# Side-chain replacements in a nanobody directed at cadherin-13

The target was a cadherin domain of mouse cadherin-13.

Target sequence: YPDPMMVTKQENISVGSVLLTVNATDPDSLQHQTIRYSIYKDPAGWLSINPINGTVDTTAVLDRESPFVHNSVYTALFLAIDSGNPPATGTGTLLITLEDINDNAPVI

Starting nanobody, numbered sequentially along the chain: QVQLQESGGGLVQAGGSLRLSCAASGQTEILLSTGWFRQAPGKEREFVALIFHIIDETYYADSVQGRFTISRDNAETTVYLQMNSLKPEDTAVYYCAAKRLGYHRFSHRWDYWGQGTQVTVSS

Predicted complex (target, then binder):
Amino acid sequence: YPDPMMVTKQENISVGSVLLTVNATDPDSLQHQTIRYSIYKDPAGWLSINPINGTVDTTAVLDRESPFVHNSVYTALFLAIDSGNPPATGTGTLLITLEDINDNAPVI
Amino acid sequence: QVQLQESGGGLVQAGGSLRLSCAASGQTEILLSTGWFRQAPGKEREFVALIFHIIDETYYADSVQGRFTISRDNAETTVYLQMNSLKPEDTAVYYCAAKRLGYHRFSHRWDYWGQGTQVTVSS
Repeated sequence: YPDPMMVTKQENISVGSVLLTVNATDPDSLQHQTIRYSIYKDPAGWLSINPINGTVDTTAVLDRESPFVHNSVYTALFLAIDSGNPPATGTGTLLITLEDINDNAPVI
Repeated sequence: QVQLQESGGGLVQAGGSLRLSCAASGQTEILLSTGWFRQAPGKEREFVALIFHIIDETYYADSVQGRFTISRDNAETTVYLQMNSLKPEDTAVYYCAAKRLGYHRFSHRWDYWGQGTQVTVSS
């Protein structure tokens, strides 16, 4: 899958909104290895990922003014691990560009 | 760039214990995981254990499960392998390896390797 993965969202989208689906590709994973997805870094705790299908959704209202947002971009990392020994691994980077909904009135 | 240096190898009697250290230097903030591998004479290199740097997960080869413990100093870049109940078949050169963040395809590739430290278990 692309790296980084990029989405643009309004900062006040509903909790539970699906952002994207992460797909790990490993030539060996199609040979009976199970892939599990998890959060590796989500500094504000805004996201979740389905461990089976890689669907990323929000668990909180995104806030462009958060100290974890830099230049209107929120960055998170996801981990994919298979059932091998040792496991095959990979990380995915997600960049969320947050558009201003004017939920904090501009200071004049 | 990351450099890895193993230490703590030596000679020990069967049933004894050793602790190996893997000191990482350089751009260690880019590391996803650190692992231990070993190679006995005339055999292929085999996986021993790994630890992820940020999530609290560890994995062990079946041959060492319950006897070896991998751990990490969370303030520094040193990873340890505590080896208990050592057996003559644990005799090998032990290598530390590290995998970097930002490789987003699944792989079994490890990006950085140490020089190895000899562990010898006498009967």

All structures and binding changes described here were predicted by computation, not observed in experiments.

## G102F+F106L

According to the structural model, G102F+F106L left binding essentially unaffected. Both positions lie in CDR3. Residue 102 kept its backbone hydrogen bond to target T91. L106 retained much of the phenylalanine's packing, including target I35, A80 and A88, and added a backbone hydrogen bond to target T25, while binder H108 lost its bond to target P86. Gains and losses may have balanced, and the starting sequence remained the working design.

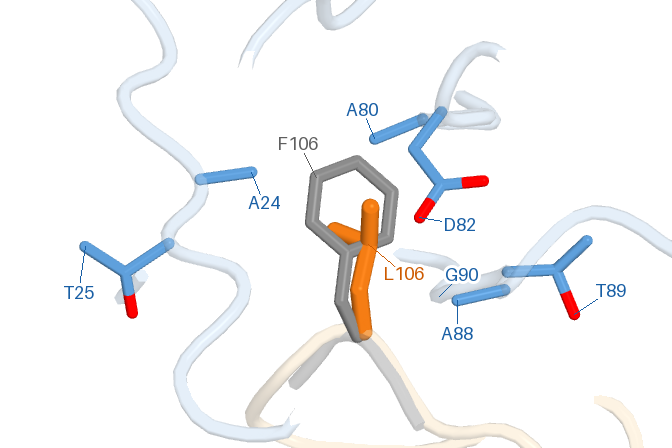
F106L beside target T25, A80, A88 and T89, with the old side chain gray, the new one orange and target residues blue. The close-ups each come from a single predicted structure, whose polar contacts are dashed; the description keeps to bonds found in a majority of the models.

## I54N

Under I54N, the interface was predicted to be neither stronger nor weaker. This CDR2 residue still packed against target Y40 and hydrogen-bonded to it through the backbone. Only the contact with target K41 disappeared, and it apparently mattered little. The mutant was not retained.

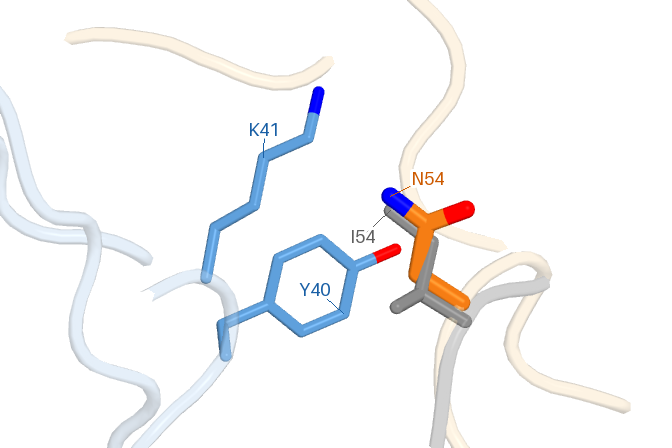
I54N with target Y40 and K41.

## E57D+F106R+S107V

E57D+F106R+S107V appeared highly detrimental to predicted binding and was discarded. The mutant could not be placed reliably on the target, so its contacts were unknown. Previously, E57 in CDR2 had formed a salt bridge with target R36, F106 had occupied a largely nonpolar site, and S107 had paired with the backbone of target T89. A shorter acid, a buried charge or a branched neighbor could each have been responsible.

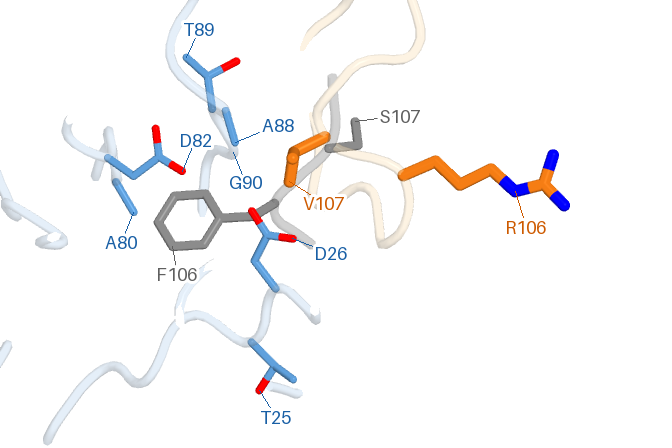
F106R+S107V laid onto the earlier design's pose, near target D26, A80, D82 and T89.

## H104K

In the model, H104K made no appreciable difference to binding. The CDR3 histidine had only grazed target D3 and T91, and the lysine found no lasting partner, despite the nearby acid. Little was lost or gained, and the working design stood.

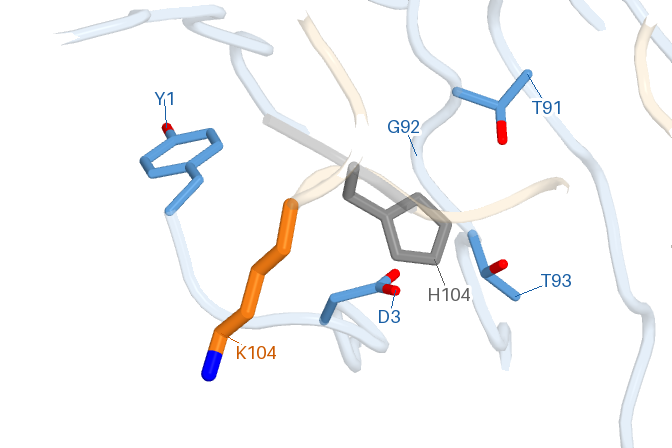
H104K near target Y1, D3 and T91.

## L101M

With L101M, the computed interface was about as strong as before. Methionine, like leucine, lay against target Y40, suggesting that either flexible nonpolar side chain suited this CDR3 position. A new contact between binder Y103 and target G92 brought no evident advantage, and leucine was kept.

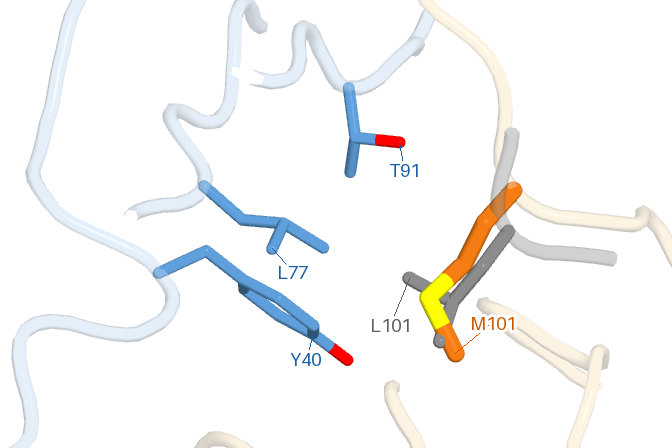
L101M with target Y40, L77 and T91.

## Y103T+F106L+H108R

Y103T+F106L+H108R appeared beneficial to predicted binding and became the working design. Y103 had lacked a stable partner, whereas T103 paired its backbone with target T91. L106 again bonded to the backbone of target T25. R108 preserved the histidine's hydrogen bond to target P86 and added packing on target L30 and a salt bridge with target D82. Binder K99 exchanged its hydrogen bonds to target T89 for packing.

Backbone pairing and charge complementarity plausibly both helped, but none of these CDR3 replacements was tested alone.

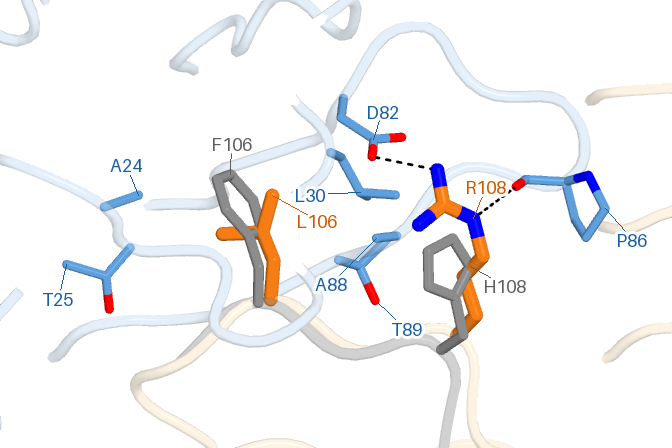
F106L+H108R with target T25, L30, D82, P86 and A88.

## F52Y+L106Y

According to the structural model, F52Y+L106Y greatly decreased binding. In CDR2, Y52 gained a hydrogen bond to target T89 but lost the phenylalanine's contact with target L79. Y106 gave up the backbone bond to target T25 and the packing on target I35. Since phenylalanine had been accommodated at both positions, the added hydroxyls were likelier culprits than the rings, although their effects could not be separated. The mutant was rejected.

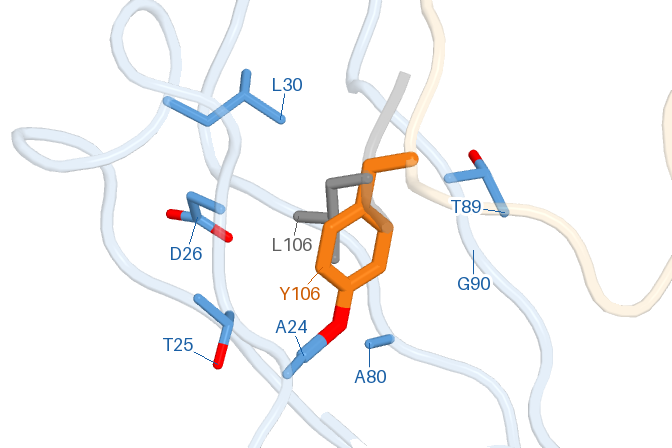
L106Y among target A24, T25, D26, A80 and T89.

## E29D+I54G

Under E29D+I54G, the predicted strength of the interface hardly changed. Neither acid at CDR1 position 29 engaged the target consistently. G54 lost the packing on target Y40 and K41 but kept the backbone hydrogen bond to Y40, again suggesting that this side chain was dispensable. Neither replacement was carried forward.

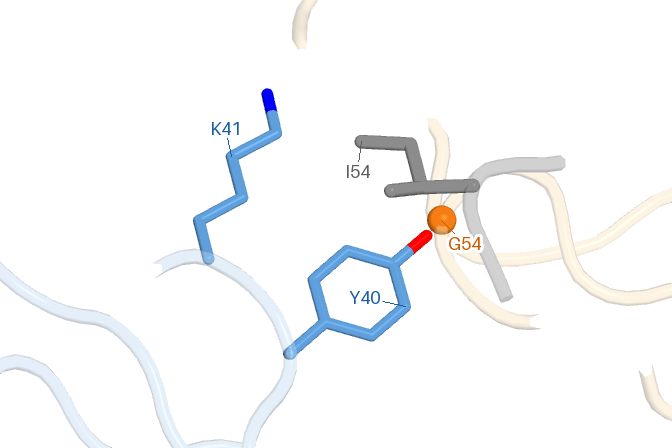
I54G beside target Y40 and K41.

## L106E

L106E appeared detrimental to binding in the model. Glutamate only brushed target T89, losing the leucine's packing and its backbone bond to target T25. Binder T103 also lost its pairing with target T91. A carboxylate is costly to strip of water, and this site combines nonpolar residues with the acidic target D26 and D82, which probably explained the result. Leucine stayed.

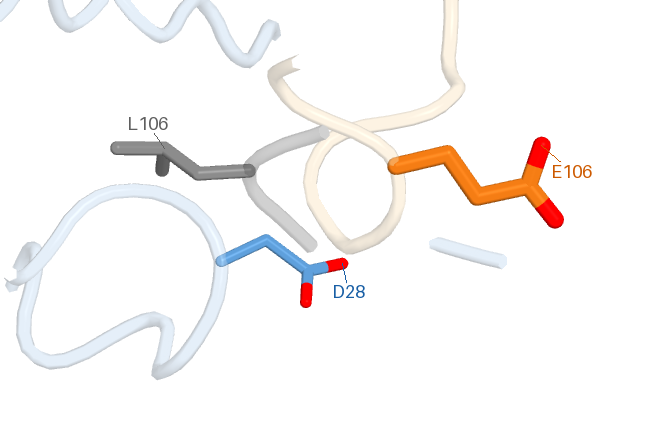
L106E near target D28, with the old binder laid onto the new pose.

## L50Y+Y59R+L106N

The model indicated that L50Y+Y59R+L106N sharply decreased binding, and the mutant was dropped. In CDR2, Y50 added target T89 to its contact with P87, while R59 traded the tyrosine's hydrogen bond to target R36 for bonds to the backbone of target D82 and G84. N106 bonded to target G90 but lost target T25 and I35, and binder I54 lost its bond to target Y40. The new polar contacts may not have repaid the cost of burying polar groups, though no single replacement could be blamed.

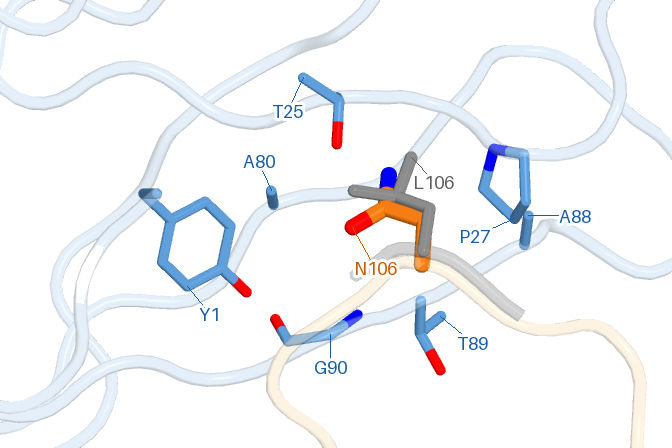
L106N with target T25, A80, A88, T89 and G90.

## H53Y+I55L+R105V

With H53Y+I55L+R105V, the interface was expected to be neither stronger nor weaker. In CDR2, residue 53 remained at the fringe of target Y40, and residue 55 shifted its packing from Y40 to target L79. In CDR3, valine rested on target P27, whereas arginine had made only glancing contacts. These seemed to be peripheral exchanges, and none was adopted.

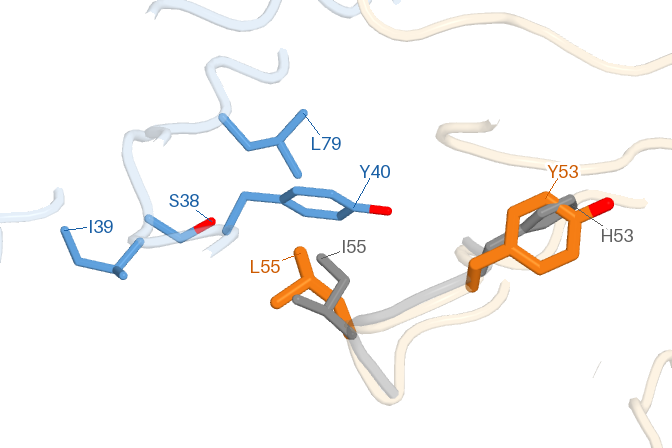
H53Y+I55L near target S38, I39, Y40 and L79.

## L32F+R105W+L106D

L32F+R105W+L106D appeared unfavorable for predicted binding and was set aside. F32 in CDR1 kept the leucine's contacts and extended to target T89 and G90, while W105 spread over target A24, L79, A80, G90 and T91. D106, however, was left with only a faint contact to target T25, and binder T103 lost its backbone bond to target T91. The resemblance to L106E suggested that the acid outweighed any added aromatic packing.

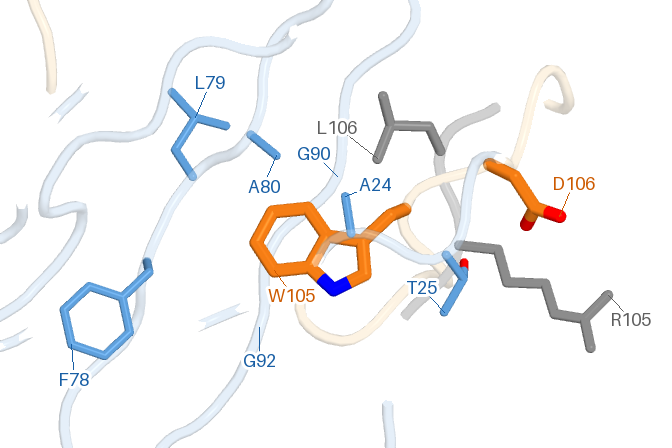
R105W+L106D with target A24, T25, L79, A80 and G90.

## H104V+R108K

According to the structural model, H104V+R108K left binding about the same. Unlike the loosely held histidine, V104 packed against target A24 and F78 and paired with the backbone of target T91. K108 kept contact with target A88 but lost the salt bridge to target D82 and the hydrogen bond to target P86. A gain may have masked a loss, or both may have been small. The working design was unchanged.

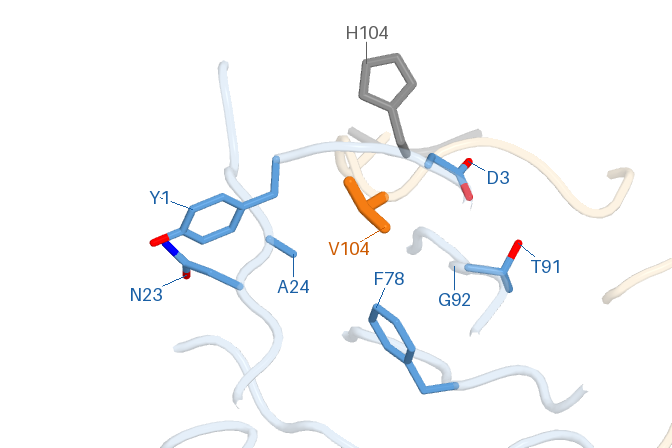
H104V with target A24, F78, T91 and G92.

## Y59M

Under Y59M, the modelled interface neither strengthened nor weakened. Methionine preserved the packing on target P87 but could not reproduce the hydrogen bond to target R36. That bond was either minor or offset by new ones, from binder H104 to target Y1 and from binder R108 to target D26. Tyrosine was retained.

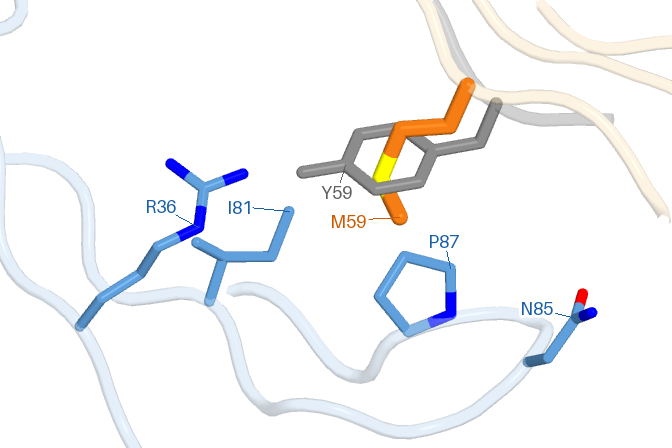
Y59M with target R36, I81 and P87.

## H53S

H53S appeared inconsequential for predicted binding and was not kept. Serine, like histidine and tyrosine before it, scarcely reached target Y40. Small shifts in the packing of binder I54 and L106 had no evident net effect.

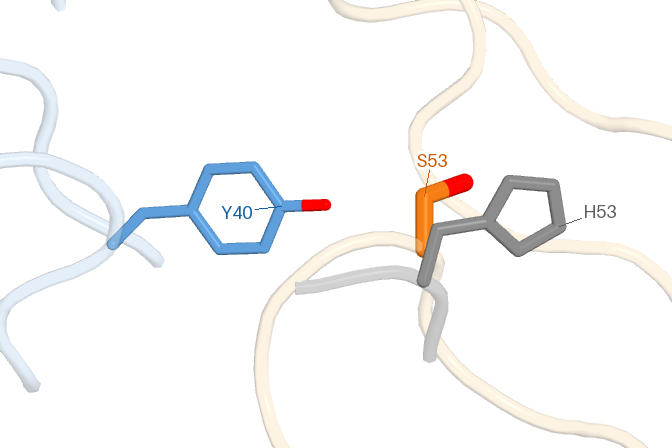
H53S beside target Y40.

## H104F

In the structural model, H104F increased binding. Where histidine had skimmed the surface, phenylalanine settled among target M5, V22, A24, F78, A80 and G92, and formed backbone hydrogen bonds with target T25 and T91. Binder L106 also gained packing on target A80 and I81.

A large nonpolar ring presumably filled a hydrophobic pocket that histidine and lysine were too polar to favor and valine had only partly occupied. This mutant became the working design.

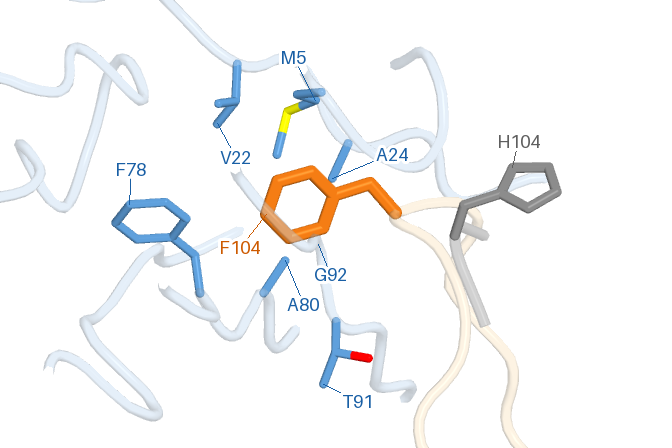
H104F among target M5, V22, A24, F78, A80 and G92.

## F52I+I54N

Under F52I+I54N, the interface was predicted to become stronger, and both replacements were carried forward. I52 made only light contacts in place of the phenylalanine's packing on target L79, I81 and T89. N54 still lay against target Y40, but it and binder L32 lost their backbone bonds to that residue. Meanwhile, binder K99 regained its hydrogen bonds to target T89, and binder R108 packed on target P87.

These contacts did not clearly explain the improvement. I54N alone had been neutral in the starting design, but F52I was never isolated.

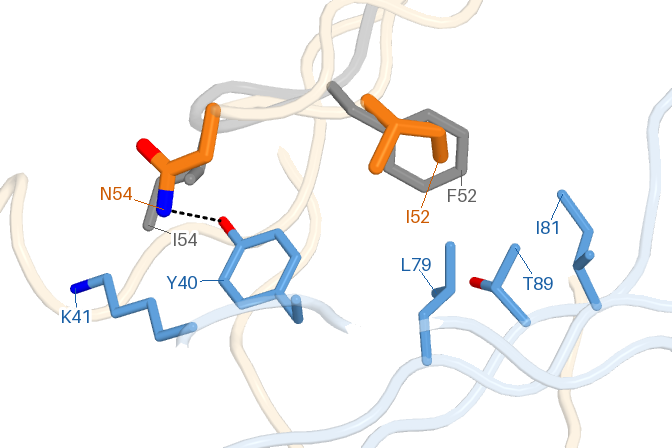
F52I+I54N with target Y40, K41, L79, I81 and T89.

## G102R+F104V+L106P

G102R+F104V+L106P appeared detrimental to computed binding and was rejected. R102 merely kept the glycine's backbone bond to target T91. V104 no longer reached target M5, V22, Y37 or A80, and P106 lost target D26 and I35. The backbone bonds from both 104 and 106 to target T25 vanished; proline has no amide hydrogen to donate. A new salt bridge from binder R105 to target D26 apparently could not compensate for the poorer fit.

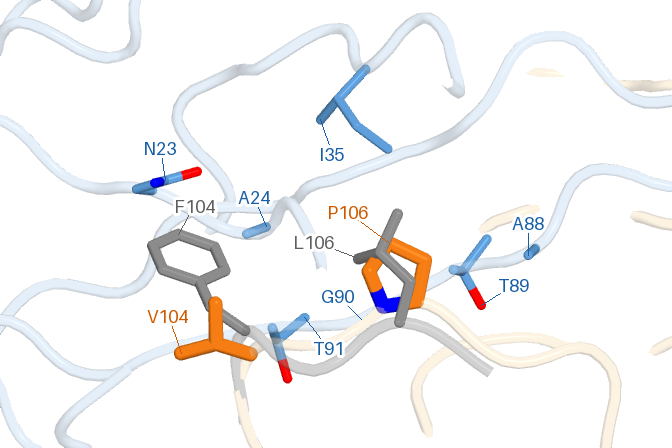
F104V+L106P with target A24, I35, A88, T89 and T91.

## The resulting design

The best design carried F52I+I54N+Y103T+H104F+F106L+H108R. Its interface was modelled with confidence, and it was predicted to bind far better than the starting nanobody.

Final sequence: QVQLQESGGGLVQAGGSLRLSCAASGQTEILLSTGWFRQAPGKEREFVALIIHNIDETYYADSVQGRFTISRDNAETTVYLQMNSLKPEDTAVYYCAAKRLGTFRLSRRWDYWGQGTQVTVSS

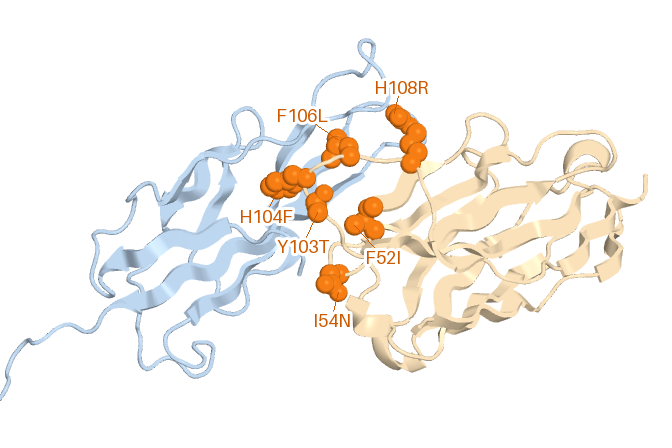
The final complex, with the target pale blue, the binder pale orange and side chains differing from the start as orange spheres.

## What the target favored

The predictions favored a CDR3 that combined backbone pairing with buried nonpolar side chains. Binder residues 102, 103, 104 and 107 hydrogen-bonded through their backbones to the target strand bearing T89 and T91, while 104 and 106 paired with target T25. Position 104 did best with a large hydrophobic ring in the pocket around target M5, V22 and F78, the only gain traced to a single replacement. Position 106 suited leucine or phenylalanine against target I35, A80 and A88. At 108, arginine reached both target D82 and the P86 backbone, although its separate contribution was not established.

Around this core, binder L32 and L101 covered target Y40, and binder F47, L50 and Y59 lay against target P86 or P87. Binder E57 paired with target R36, and binder K99 with target T89. Methionine was tolerated at 59 and 101, and positions 29, 53, 54 and 55 seemed permissive. Position 52 accepted a smaller nonpolar residue alongside I54N.

The clearest thing to avoid was a charged or polar side chain at 106. Every mutant with one there, or with proline, was predicted to bind worse, although only glutamate was tested alone. Shrinking F104 also looked unwise, and additional hydrogen bonds or salt bridges did not rescue mutants that disturbed the nonpolar core.